The binder covers an exposed strand near the N-terminus of its target, a putative bacterial two-component transcriptional regulator, along with neighboring loops and the end of a helix.

Target sequence: MGGVVFDTRHGRATVDGVPVDLTSQEVAVLSYLIHNTGRLISRTELSEHIYEYDGDRDSNTIAVFINRLRKKLGPDLIQTVRGRGYMIDAA

The binder is a nanobody, numbered sequentially along its chain, and starts as: EVQLQASGGGFVQPGGSLRLSCAASGYTLGSYSVGWFRQAPGKEREFVSAIDSRSSSTTYYADSVKGRFTISRDNSKNTVYLQMNSLRAEDTATYYCAPLKINPPTRLKILDAYWGQGTQVTVSS

Predicted starting complex, target first:
Amino acid sequence: MGGVVFDTRHGRATVDGVPVDLTSQEVAVLSYLIHNTGRLISRTELSEHIYEYDGDRDSNTIAVFINRLRKKLGPDLIQTVRGRGYMIDAA
Amino acid sequence: EVQLQASGGGFVQPGGSLRLSCAASGYTLGSYSVGWFRQAPGKEREFVSAIDSRSSSTTYYADSVKGRFTISRDNSKNTVYLQMNSLRAEDTATYYCAPLKINPPTRLKILDAYWGQGTQVTVSS
Repeated sequence: MGGVVFDTRHGRATVDGVPVDLTSQEVAVLSYLIHNTGRLISRTELSEHIYEYDGDRDSNTIAVFINRLRKKLGPDLIQTVRGRGYMIDAA
Repeated sequence: EVQLQASGGGFVQPGGSLRLSCAASGYTLGSYSVGWFRQAPGKEREFVSAIDSRSSSTTYYADSVKGRFTISRDNSKNTVYLQMNSLRAEDTATYYCAPLKINPPTRLKILDAYWGQGTQVTVSS
């Protein structure tokens, strides 16, 4: 199936029908990318968006959250443009 | 706020069939992709099937129901159906329908709605 369902109101995800445990920071990153599909989002923009959830504005932390999301949700959901940022592709 | 109502559940023996209906009051379902979800007691709600808003021929199924369940839309009745055949005990759950957005390139399904009442399906000999 390869499909991800994300419930924006509850911050919950399933992969192929199986629930996936996401931290609040992972939900914040994922939710932002989902609401901006088709737009390249820089590490700085992501970091500034999620600081209200974690209080930490270190942009290096974003790569860790993206890595964790990829491990949990699959490698093809979130695209990286090296040196530029992250995106969920849109048609 | 869009909220959909599922109906048509009941008791059925293994191998039997049921057809569920998903309807909305006061707005047109044709502008929404619609998903079916189910939840057994003590388990998380899981995806079952979806139909795209723009094409009645574009459908999605969880692997566990593929080949047994068929989703369809009747725009004249403003209703989405889930035909469930070859039912098994593990299909026992409360079934819900909800509007969703589908991102075709990634197959991501985005649920942004409150759950309405579900309809109980019980498969037991």

Its CDR3 loop pairs with the backbone of target Val4, Phe6 and Thr8, rests against hydrophobic Ile34 and Leu77, and reaches Arg9. All structures and binding effects here come from computer prediction, not measurement. Each variant is built on the incumbent, the best design so far, and compared with it. Mutations lie in CDR3 unless noted.

## Variant 1

Binder Asn103 hydrogen-bonds to the backbone of target Asp89. What does N103D do?

Result: The variant ranks far lower and has no reliable pose. Aspartate lacks asparagine's hydrogen-bond donor and brings negative charge near an acidic residue, either of which may hurt.

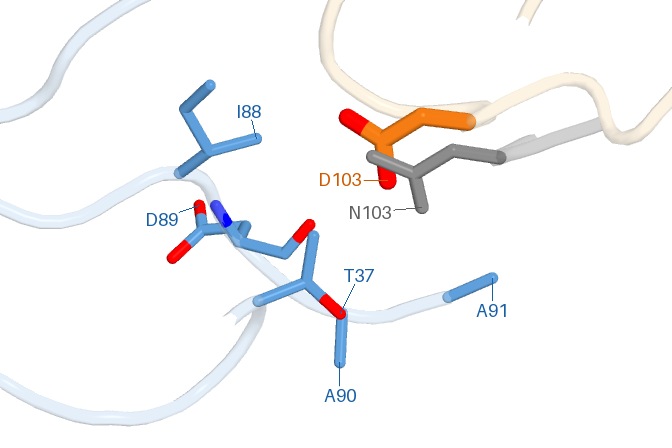
N103D near target Asp89 and Ala91, with the old side chain gray, the new one orange and target residues blue. In every panel, a dashed line is a polar contact in that particular model; the text counts only contacts that most of the models share.

## Variant 2

Binder Asp112 hydrogen-bonds to target Thr8 and forms a salt bridge with Arg9. How does D112Y fare?

Result: It is predicted to diminish binding sharply, and the binder's placement becomes uncertain. A large, neutral ring is probably a poor substitute for a compact carboxylate here.

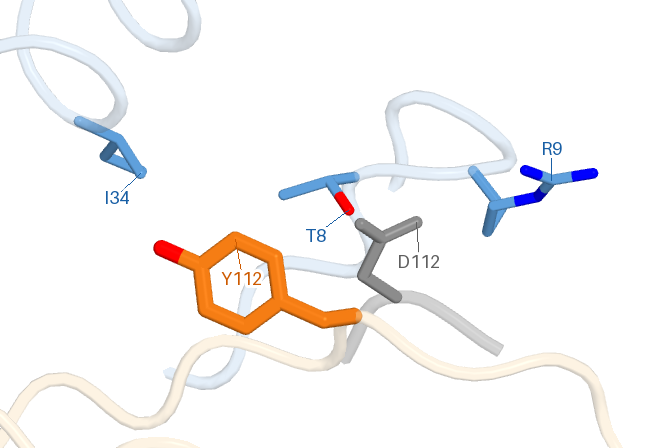
D112Y beside target Thr8, Arg9 and Ile34.

## Variant 3

Binder Pro105 lies against target Ala90 and Ala91, and binder Ile110 against target Ile34. What follows from P105R/I110E?

Result: The pair ranks much lower, with no dependable model of the complex. Both mutations put charge at nonpolar contacts, a plausible cost that cannot be assigned to either alone.

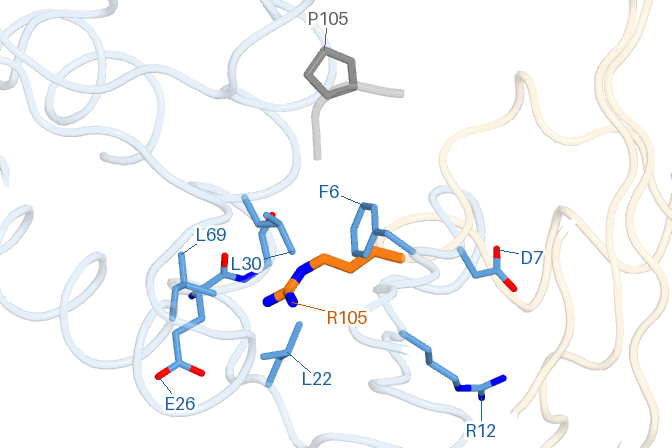
P105R laid onto the incumbent's pose, with target residues including Phe6, Asp7 and Arg12.

## Variant 4

Binder Asn103 and Arg107 hydrogen-bond to the target backbone at Asp89 and Met1, respectively. What happens with N103R/R107V?

Result: Predicted binding is greatly diminished, and the new contacts cannot be trusted. Valine's side chain cannot hydrogen-bond, and arginine may be too long to replace asparagine.

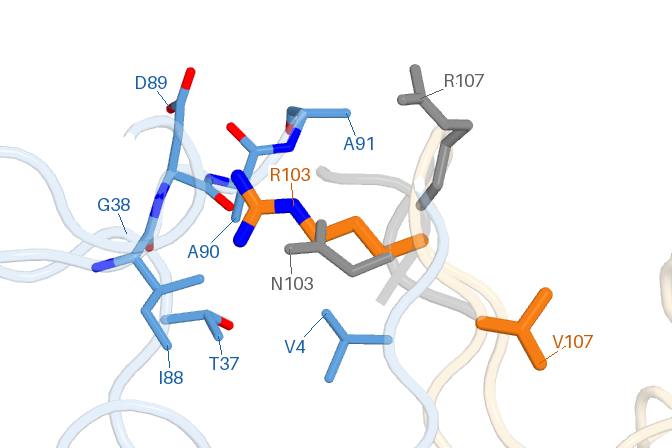
N103R/R107V overlaid on the incumbent's pose, near target Val4, Thr37 and Asp89.

## Variant 5

Binder Leu108 nestles among target Val4, Ile34 and Leu77, while binder Asp112 holds target Thr8 and Arg9. Where does L108F/D112L rank?

Result: Far lower, without a settled binding mode. Losing the aspartate's polar bonds could be enough to explain this, so the phenylalanine's own effect is unknown.

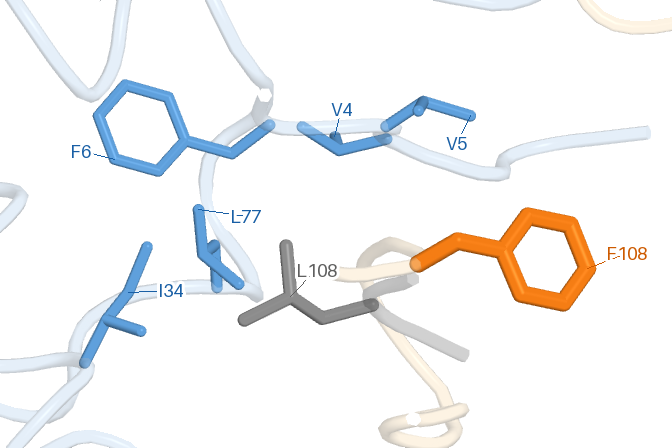
L108F placed on the incumbent's pose, among target Val4, Ile34 and Leu77.

## Variant 6

Binder Tyr114 leans on target Arg9 and hydrogen-bonds to it. What if it changes together with the leucine touching target Val4, Ile34 and Leu77, in L108M/Y114F?

Result: Though conservative, these mutations rank much lower and give no convincing pose. The missing hydroxyl, methionine's greater flexibility, or both may be responsible.

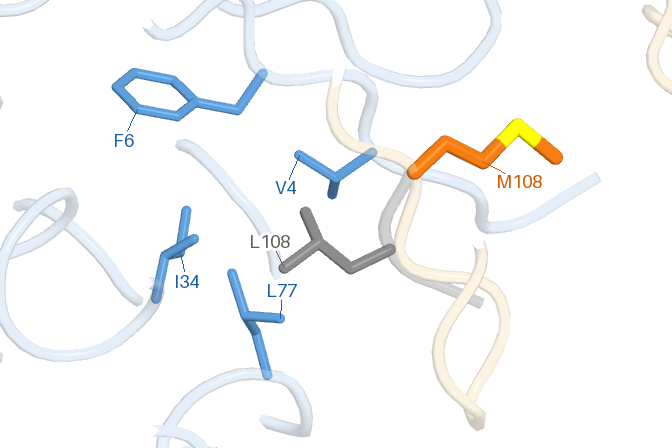
L108M superimposed on the incumbent's pose, with target Val4, Phe6, Ile34 and Leu77.

## Variant 7

What does N103S do in place of the binder asparagine that bonds to the backbone of target Asp89?

Result: Serine is predicted to diminish binding steeply, leaving the complex poorly defined. It may be too short to make the bond, suggesting that charge is not the only concern here.

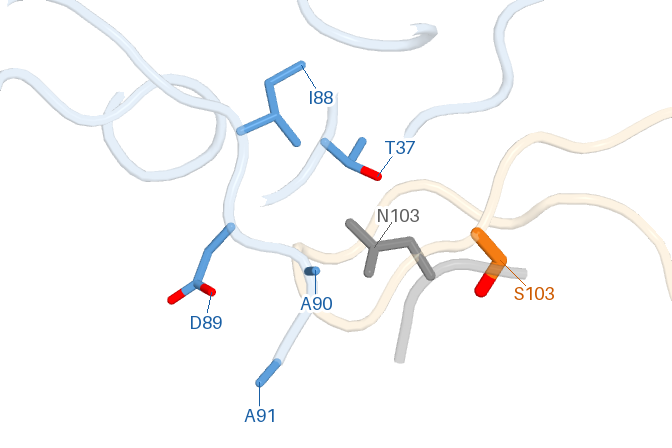
N103S near target Ile88, Asp89 and Ala91.

## Variant 8

Binder Tyr114 offers target Arg9 both a ring and a hydrogen bond. How does Y114W compare?

Result: It ranks lower. Tryptophan still lies against Arg9, and binder Pro105 gains contact with target Asp89, but the hydrogen bond disappears. The tyrosine hydroxyl therefore seems useful.

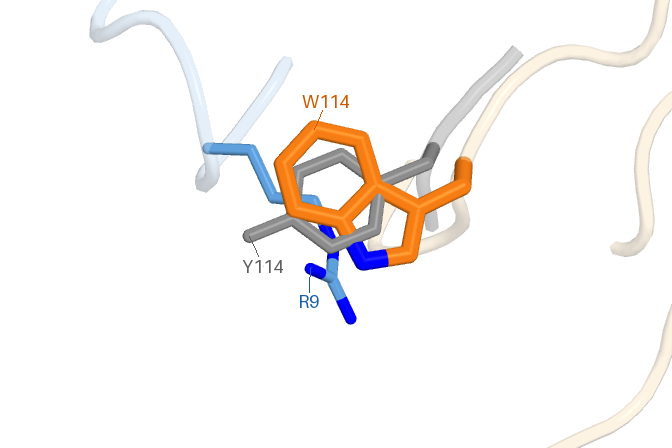
Y114W beside target Arg9.

## Variant 9

D112K reverses the charge of the binder residue bonded to target Thr8 and Arg9. What is the effect?

Result: Modelled binding is strongly diminished, and no clear pose emerges. Lysine likely turns the attraction to Arg9 into repulsion.

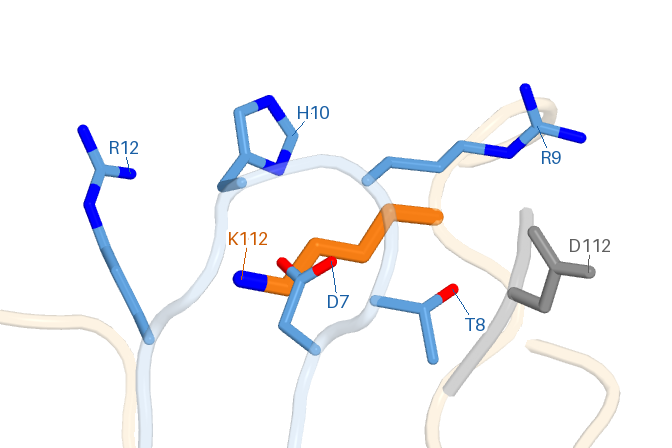
D112K laid onto the incumbent's pose, near target Asp7, Thr8 and Arg9.

## Variant 10

Binder Ala113 only grazes target Arg9, while binder Asp112 bonds to Arg9 and Thr8. What comes of D112Y/A113W?

Result: This variant ranks far lower and cannot be placed reliably. D112Y alone does likewise, so the tryptophan apparently offers no rescue.

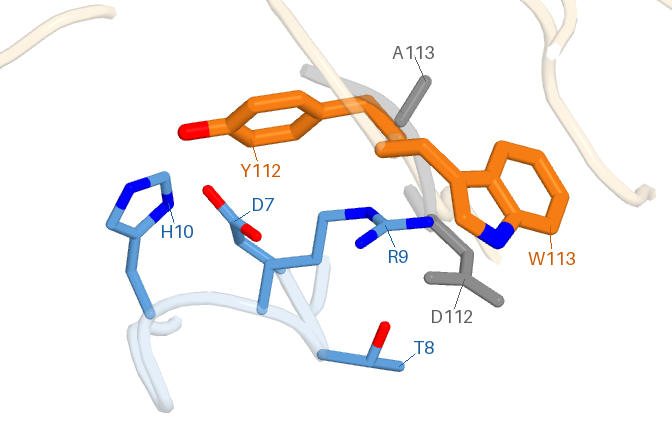
D112Y/A113W overlaid on the incumbent's pose, beside target Asp7 through His10.

## Variant 11

Binder Lys109 pairs its backbone with target Val4 and Phe6 and touches Val5, and binder Tyr114 bonds to target Arg9. How does K109R/Y114F do?

Result: It ranks lower, with an uncertain pose. The positive charge is retained, so the lost hydroxyl is a reasonable suspect, although neither mutation is tested alone.

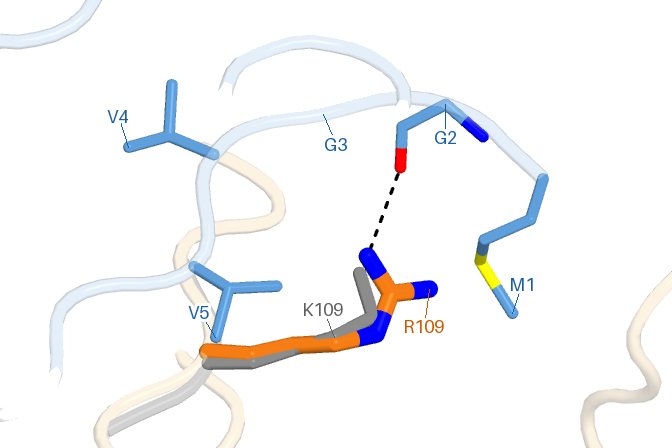
K109R alongside target Met1 through Val5.

## Variant 12

Binder Leu111 makes backbone hydrogen bonds with target Phe6 and Thr8 and rests on Asp7. What does L111M change?

Result: Computed binding is much diminished, with no trustworthy arrangement of the two proteins. Methionine could make the same backbone bonds, so the contacts do not explain the drop.

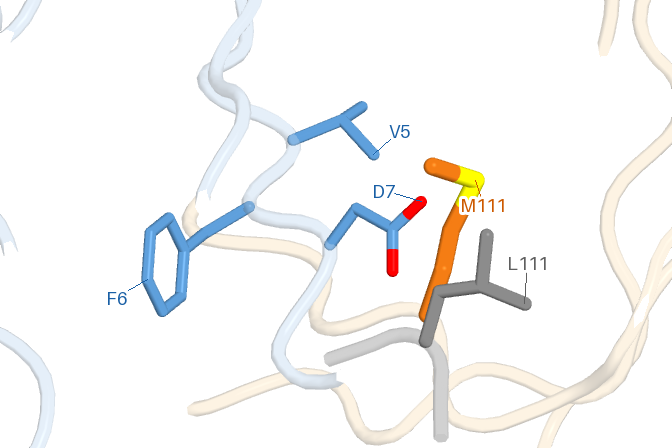
L111M beside target Val5, Phe6 and Asp7.

## Variant 13

Binder Lys109 and Leu111 both pair with the target strand, touching Val5 and Asp7, respectively. What about K109F/L111I?

Result: It ranks higher and becomes the incumbent, carrying both mutations forward. The backbone bonds persist, both new residues contact target Val5, and Phe109 also reaches target Met1. Binder Arg107 adds a backbone bond with target Val4. Phenylalanine and isoleucine are hydrophobic and suit strands, which may steady the pairing, though their contributions cannot be separated.

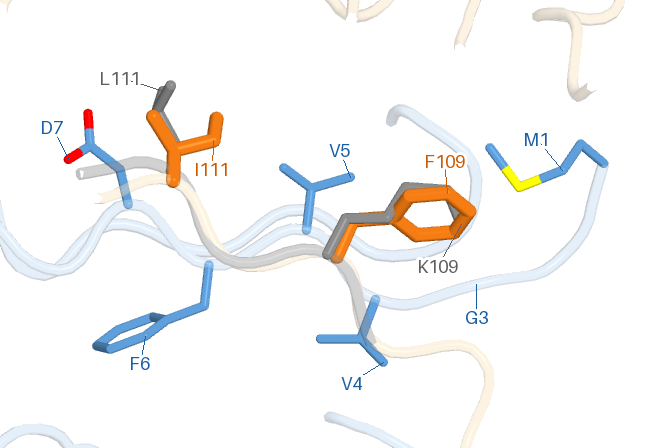
K109F/L111I with target residues including Met1, Val5 and Asp7.

## Variant 14

Binder Ser53, in CDR2, has no lasting target contact, while binder Asn103 now bonds to the backbone of target Asp89 and Ala91. Where does S53R/N103D land?

Result: It ranks lower. Arg53 finds no consistent partner, and Asp103 merely brushes Ala91. Binder Pro104 and Pro105 lose target Ala91 and binder Thr106 loses target Leu77, although framework Glu44 gains target Thr14. Given its earlier showing alone, N103D is the likelier cause.

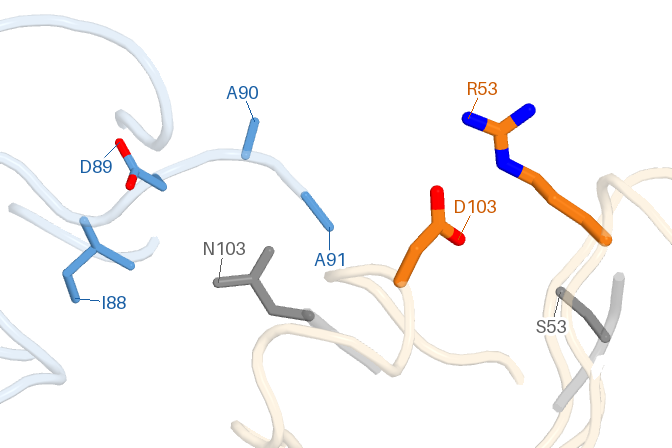
S53R/N103D, shown with target Ile88 through Ala91.

## Variant 15

Binder Thr106 sits against target Leu77. What does T106Y bring?

Result: It is predicted to boost binding greatly and joins K109F/L111I in the new incumbent. The pose shifts. Tyr106 pairs its backbone with target Gly2, Gly3 and Val4, lies against Val4 and hydrogen-bonds to Asp76. Binder Lys101 gains target Ile34 and Thr37, and framework Phe47 gains target Gly2. Meanwhile, binder Asn103 and Pro105 release target Asp89 and Ala91, and binder Arg107 loses its backbone bond to target Val4.

The strand pairing slips by one residue: binder Leu108 and Ile110 take over the backbone bonds of positions 109 and 111, and Phe109 now faces target Ile34, Leu77 and Ile88. The gain probably reflects this rearrangement as well as the tyrosine's own contacts.

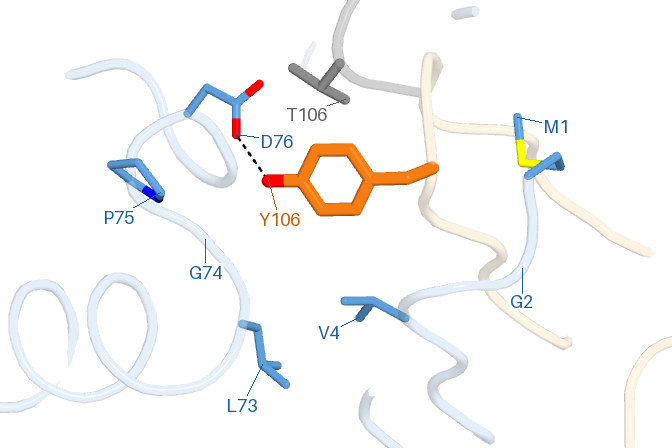
T106Y with the previous binder laid onto the new pose, near target Gly2, Val4 and Asp76.

## Variant 16

Binder Asp112 now hydrogen-bonds to target Thr8 and His35 and, through its backbone, to Thr8 and Arg9. Binder Tyr114 still holds Arg9. How does D112Y/Y114N fare?

Result: It ranks far lower, and the pose moves. Tyr112 keeps only the backbone bond to Arg9, while Asn114 skims target Arg9 and His10. Binder Asp63 and Asn103 regain bonds to target Met1 and Asp89, but binder Phe47, Tyr60 and Lys101 lose contacts with target Gly2, Met1 and Ile34, respectively. Replacing both side chains probably loosens this end of the loop.

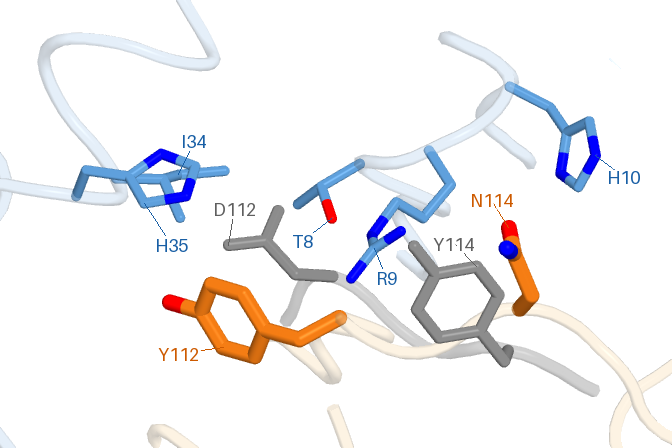
D112Y/Y114N near target Thr8, Arg9, His10 and His35.

## The best design

The overall best carries T106Y/K109F/L111I, ranks far higher than the start and has a confidently predicted interface.

Its sequence is: EVQLQASGGGFVQPGGSLRLSCAASGYTLGSYSVGWFRQAPGKEREFVSAIDSRSSSTTYYADSVKGRFTISRDNSKNTVYLQMNSLRAEDTATYYCAPLKINPPYRLFIIDAYWGQGTQVTVSS

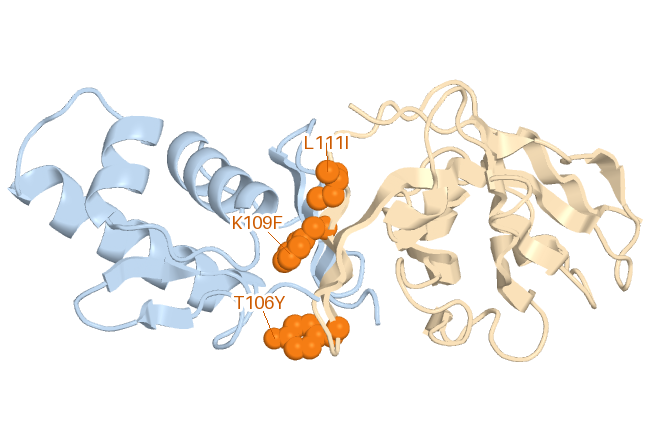
The whole final complex, with the target pale blue, the binder pale orange and the T106Y/K109F/L111I side chains as orange spheres.

## What does this target want from a binder?

The predictions favor a CDR3 that pairs with the target backbone from Gly2 to Thr8, through binder Tyr106, Leu108 and Ile110. Tyrosine at 106 supplies both a ring for target Val4 and a hydrogen bond for Asp76, which also forms a salt bridge with binder Arg107. Hydrophobic side chains suit the middle of this stretch, where binder Phe109 covers target Ile34, Leu77 and Ile88, though its benefit is seen only together with L111I.

Near target Thr8, Arg9 and His35, the favored binder residues are a compact aspartate at 112 and a hydrogen-bonding aromatic, tyrosine, at 114. Every variant replacing either ranks lower. The same holds for binder Asn103 before the strand slips, although its role afterward is untested.

The predictions argue against bulk or positive charge at 112, losing the hydroxyl at 114 and, more tentatively, adding charge at nonpolar contacts. Even a mild change such as L111M can greatly diminish predicted binding, and because one mutation can realign the strand, each position is best judged in the current pose.